Biochemist: The target is a nucleotidyltransferase from unclassified Candidatus Dependentiae.

Target sequence: MYFYQAATILPSCFLFCSCYADHYDNNLRGSVTDEITILNGKINIAPLIKAQRAFDEAVAKAQTQLERDGAIQRFEFTYELLWKMLKKVLAFKGLNINNPRDVFREAAKEHLIEDPKIWFEVIKKRNMTTHIYSEMYAKEIFEFLPHFQKQLSKIIDQIKNL

Starting minibinder sequence: NNFSESELEEIINEAFGKAGKELQKAGKSEEDEKKVLKLAKALYDALNEGASLDDLIEIAEEFLKKDPIFKKYLEYLEKAKQ

Structural biologist: These structures and binding effects may be believable, but all are computed, not measured.

Biochemist: What does the binder swap K34Y, in helix 2, do?

Structural biologist: It greatly reduces predicted binding. K34 rests against the target's M136, whereas the tyrosine mutant has no reliable placement on the target. A rigid ring may fit poorly where a flexible lysine lies.

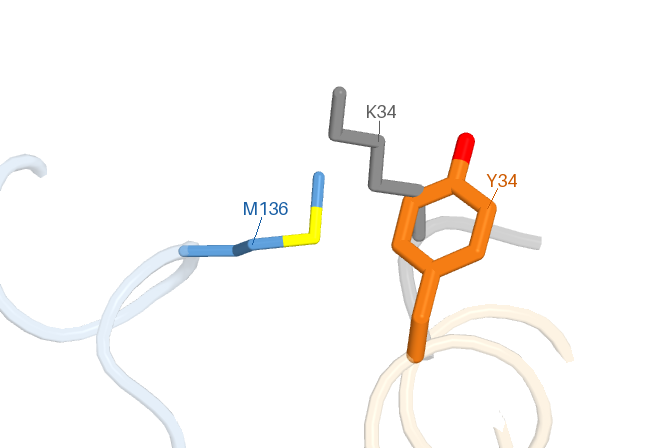
K34Y beside target M136, with the old side chain in gray, the new one in orange and the target in blue. Each close-up shows one of several predicted models, with close polar atoms joined by dashes; the text goes by what most predictions agree on, which may be fewer bonds.

Biochemist: And K34I, at the same position?

Structural biologist: Again, predicted binding is sharply reduced, with no trustworthy bound arrangement. Both hydrophobic replacements fail beside the target's M136, which suggests that lysine's flexibility or charge matters. The starting design remains the incumbent.

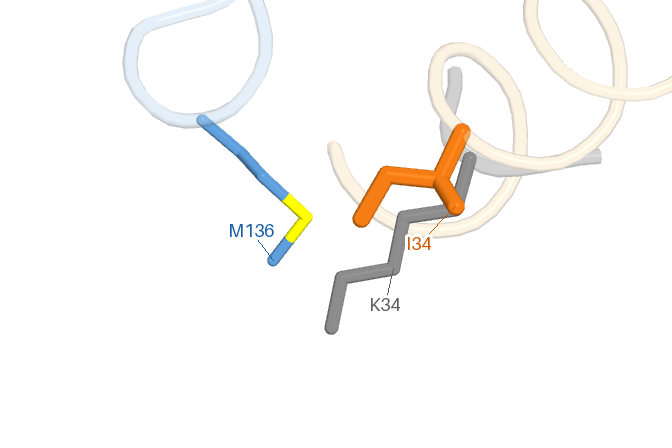
K34I near target M136, with the mutant laid onto the earlier design's pose.

Biochemist: What about E33D and K41D together, both in helix 2?

Structural biologist: Predicted binding is improved, and this mutant becomes the incumbent. E33 only grazes target Y133 and S134, while D33 sits against S134. K41 contacts target M128 and forms a salt bridge with E140; D41 pairs with target K124 instead. Elsewhere, binder L37 loses target M128, and binder E5 nears the like-charged target D102. An acid facing K124 plausibly helps, but neither swap can take the credit alone.

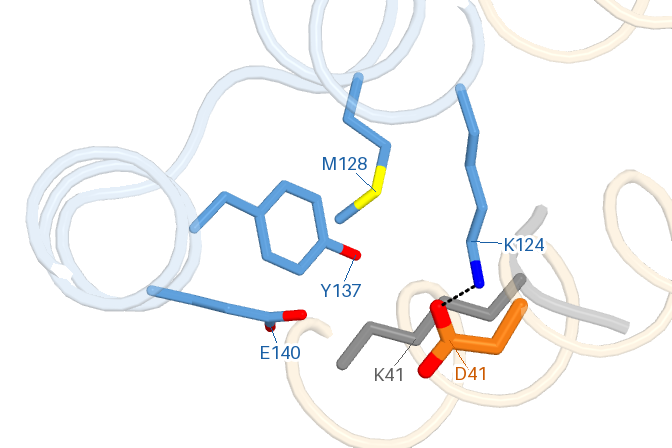
K41D with target K124, M128, Y137 and E140.

Biochemist: How does E30N, also in helix 2, fare?

Structural biologist: It reduces predicted binding. E30 lies against target M136, which the shorter asparagine scarcely reaches. The lost packing seems to outweigh a new salt bridge between binder E5 and target R101.

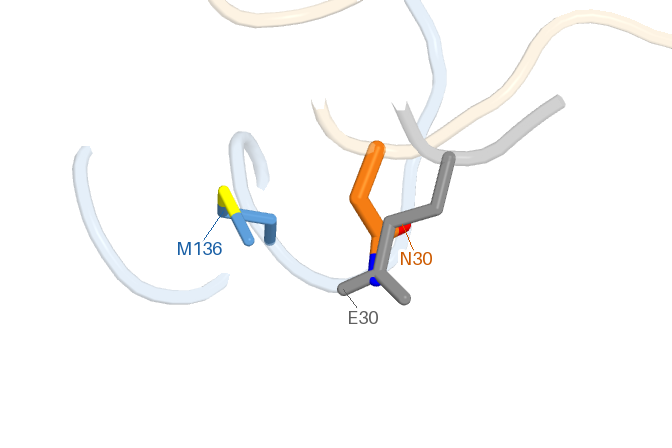
E30N beside target M136.

Biochemist: What happens with D41W?

Structural biologist: Predicted binding is reduced. Tryptophan spreads over target K124, K125, M128 and Y137 and hydrogen-bonds to E140, but gives up the salt bridge to K124. Charge pairing appears to be worth more here than broad contact, and D41 stays.

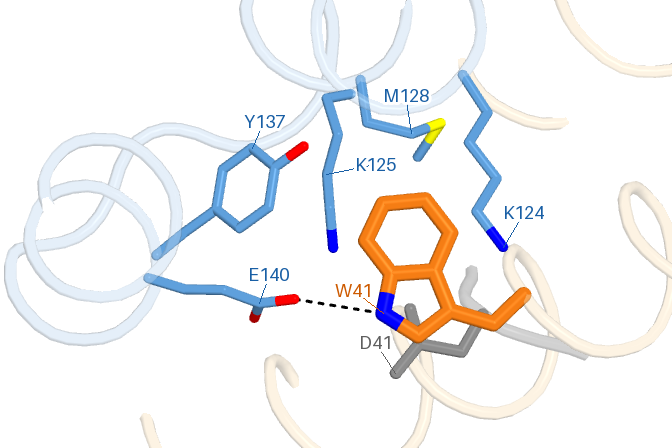
D41W among target K124, K125, M128, Y137 and E140.

Biochemist: And E9T in helix 1, combined with Y44E in helix 2?

Structural biologist: That pair reduces predicted binding severely. In the incumbent, E9 forms a salt bridge with target R101 and a hydrogen bond with N127, while Y44 leans on target K124 and N127. The mutant yields no dependable complex, and the effects of the swaps cannot be separated.

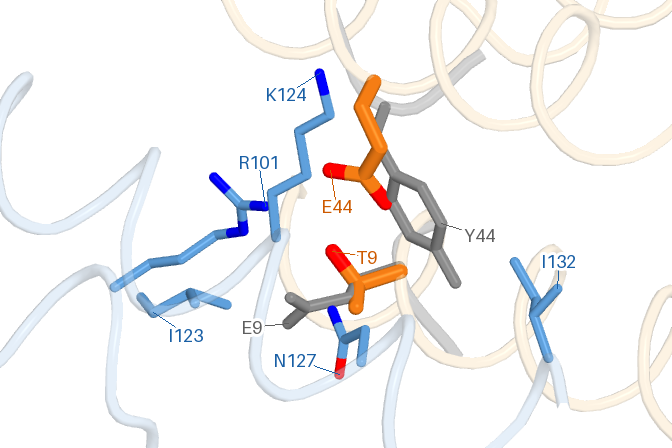
E9T and Y44E laid onto the earlier design's pose, with target R101, I123, K124, N127 and I132.

Biochemist: What does D33Q do?

Structural biologist: It improves predicted binding and is carried forward. Glutamine keeps the contact with target S134 and adds a hydrogen bond to it. Its longer, neutral side chain can both donate and accept hydrogen bonds, which may suit this serine better than either acid does.

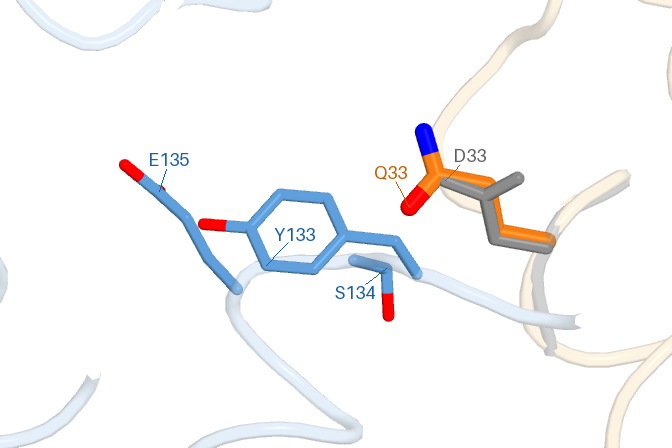
D33Q with target Y133, S134 and E135, the old binder laid onto the new pose.

Biochemist: How about E9D?

Structural biologist: Predicted binding is reduced. Aspartate retains the salt bridge to target R101 and the hydrogen bond to N127, but the binder shifts. Its N13 gains hydrogen bonding to target H131, its F16 moves from target I132 to M128, and its Y44 loses packing against target N127 and M128. Reaching the same partners with a shorter acid may compromise the fit elsewhere.

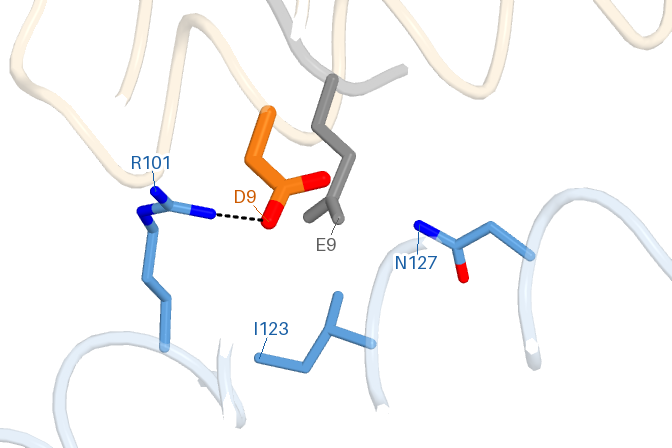
E9D with target R101, I123 and N127.

Biochemist: What comes of A40R with D41N, in helix 2?

Structural biologist: A large reduction in predicted binding, with no convincing docked structure. A40 only brushes target M128 and I132, and D41 pairs with target K124. The mutant puts a positive charge by that hydrophobic patch and removes the lysine's acidic partner; either could be responsible.

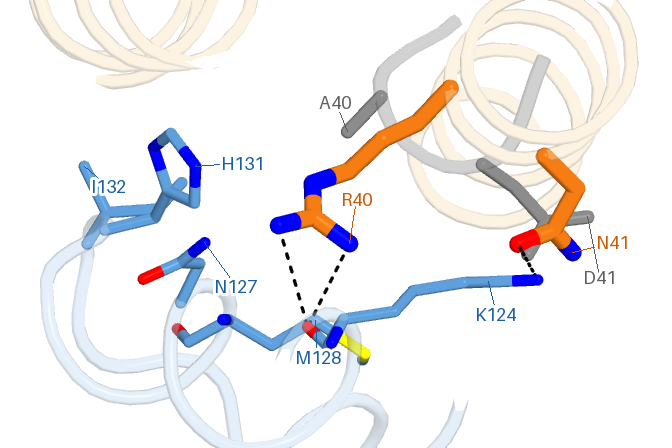
A40R and D41N with target K124, N127, M128, H131 and I132.

Biochemist: And N13M, in helix 1?

Structural biologist: This swap reduces predicted binding. N13 touches target N127 and H131, and methionine also reaches M128. Other binder residues adjust: F16 and L37 gain packing, while Y44 trades its packing against target N127 and M128 for a hydrogen bond to N127. These contacts do not clearly explain the loss.

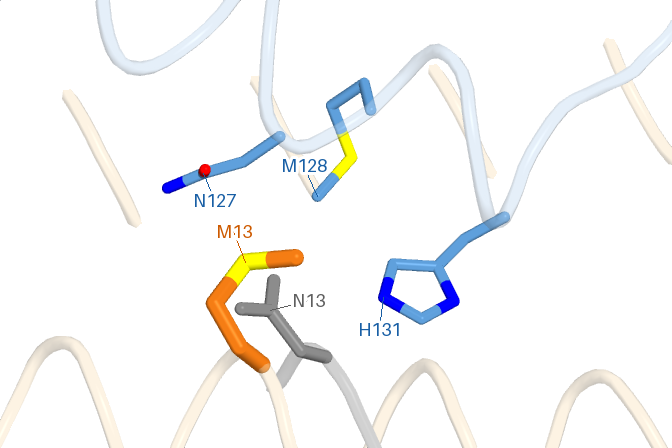
N13M with target N127, M128 and H131.

Biochemist: What is the effect of E9Q?

Structural biologist: Predicted binding is greatly reduced, and the binder cannot be placed with confidence. Glutamine has about the reach of glutamate and could still hydrogen-bond to target N127, but cannot form a salt bridge with R101. That points to a need for the negative charge.

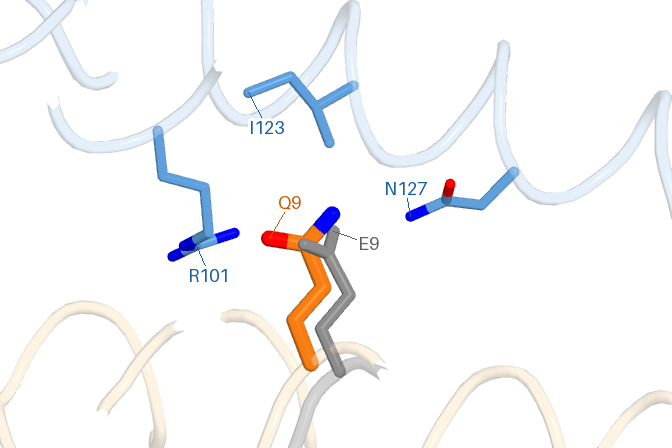
E9Q with target R101, I123 and N127.

Biochemist: What about A40W?

Structural biologist: Predicted binding is improved, making this the incumbent. Where alanine hardly reaches the target, tryptophan lies across its K124, N127, M128 and I132, probably filling unused space with a large nonpolar ring. The pose shifts, and binder G17 gains a backbone-to-backbone hydrogen bond with target H131. Binder E9 and Q33 add packing against target R101 and M136, respectively. Binder Y44 gives up some packing, and binder D45 no longer sits near the like-charged target E121.

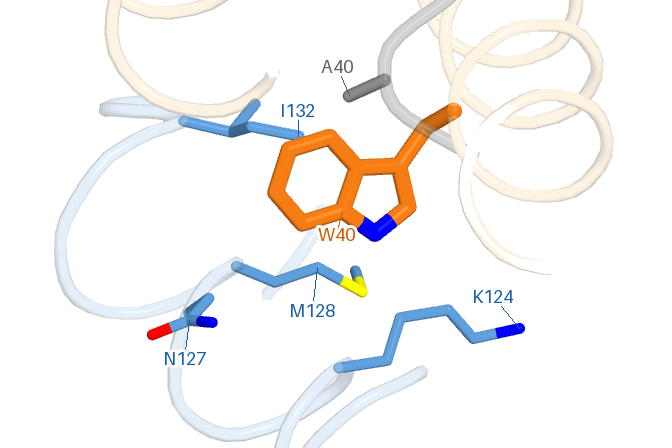
A40W with target K124, N127, M128 and I132.

Biochemist: How does N13D compare with that incumbent?

Structural biologist: Its predicted binding is much reduced. Aspartate still touches target N127 and H131, and even adds a hydrogen bond to N127, but the backbone bond from binder G17 to target H131 disappears. That loss, or the cost of partly burying a charge, may be the cause.

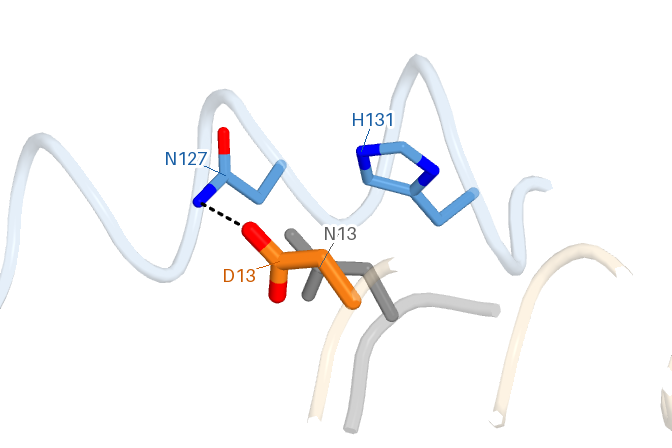
N13D with target N127 and H131.

Biochemist: And E9R?

Structural biologist: It reduces predicted binding drastically, leaving no credible pose. A positive side chain replaces the acid that pairs with target R101, so repulsion is a likely explanation. This fits the milder loss with aspartate, the only replacement here that keeps the charge.

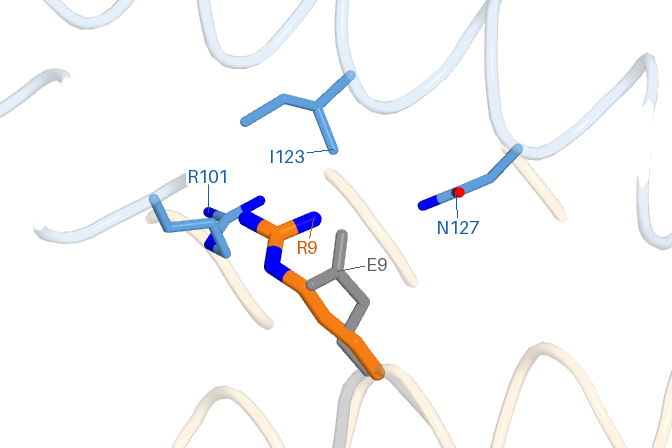
E9R laid onto the earlier design's pose, with target R101, I123 and N127.

Biochemist: What does N48D, in helix 2, give?

Structural biologist: Predicted binding is essentially unchanged, so the incumbent keeps N48. The hydrogen bond to target R101 becomes a salt bridge, and contact with target F120 persists. Any gain may be offset as binder G17 loses its backbone bond to target H131 and binder D41 approaches the like-charged target E140.

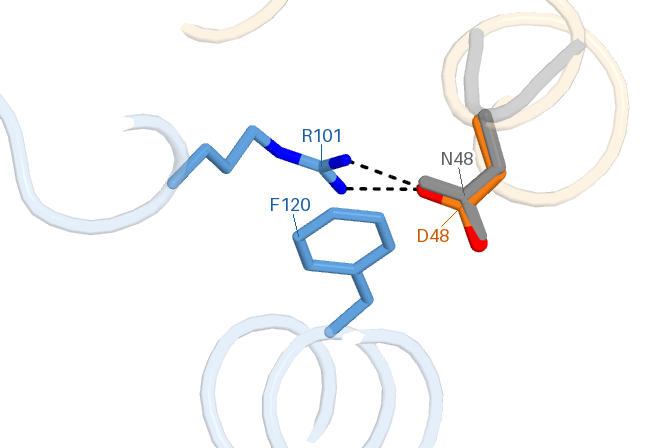
N48D with target R101 and F120.

Biochemist: What happens with Y44K?

Structural biologist: Predicted binding is strongly reduced. Y44 lies along target K124 and hydrogen-bonds to N127, whereas lysine finds no lasting contact, perhaps because K124 repels it. The binder shifts, losing E5's salt bridge and E9's packing with target R101, as well as Q33's backbone hydrogen bond with target Y137.

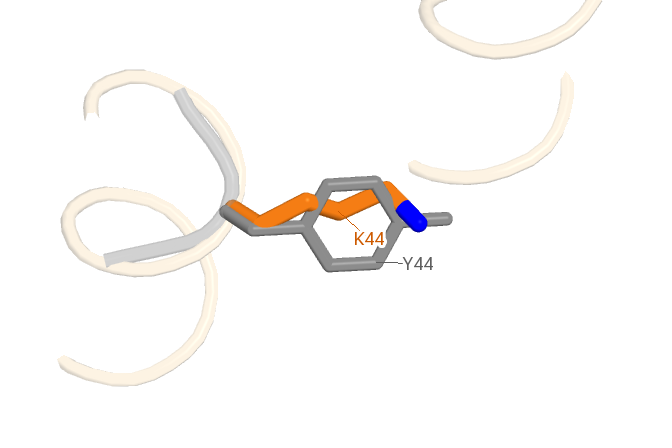
Y44K with the old binder laid onto the new pose and no target residue near enough to be drawn.

Biochemist: Which design is best overall?

Structural biologist: The incumbent carrying E33Q, A40W and K41D relative to the start. Its predicted binding is greatly improved over the starting design, and its interface is modelled with confidence.

Final sequence: NNFSESELEEIINEAFGKAGKELQKAGKSEEDQKKVLKLWDALYDALNEGASLDDLIEIAEEFLKKDPIFKKYLEYLEKAKQ

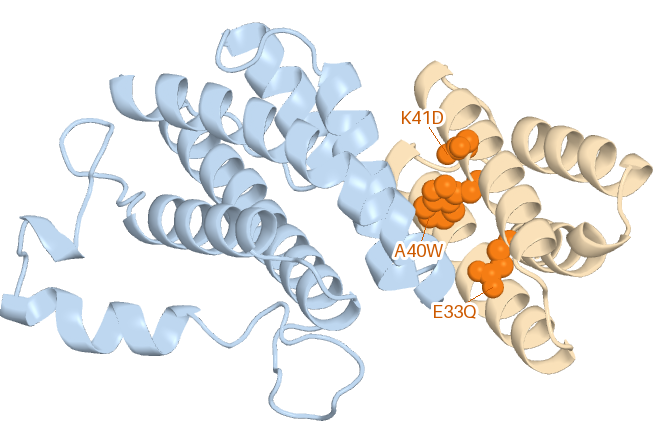
The final complex, with the target in pale blue, the binder in pale orange and the side chains that differ from the start as orange spheres.

Biochemist: So what does this target want from a binder?

Structural biologist: The predictions favor acids facing the target's basic residues: binder E9 and E5 at target R101, with E5 also reaching R105, and binder D41 at target K124. The evidence is clearest at position 9, where both charge and length seem to count.

They also favor aromatic rings at binder positions 40 and 44, with tryptophan covering target M128 and I132, and tyrosine beside target K124 and N127. Neutral amides suit binder position 33, where glutamine bonds to target S134, and position 13, where asparagine meets target H131. Binder position 48 accepts asparagine or aspartate.

On the binder, the predictions argue against shortening, neutralizing or reversing the acid at 9, putting a charge at 44, or using methionine or aspartate at 13, asparagine at 30, or tyrosine or isoleucine at 34. More contact is not enough by itself: tryptophan improves predicted binding at 40, where it replaces a small side chain, but reduces it at 41, where it displaces a salt bridge.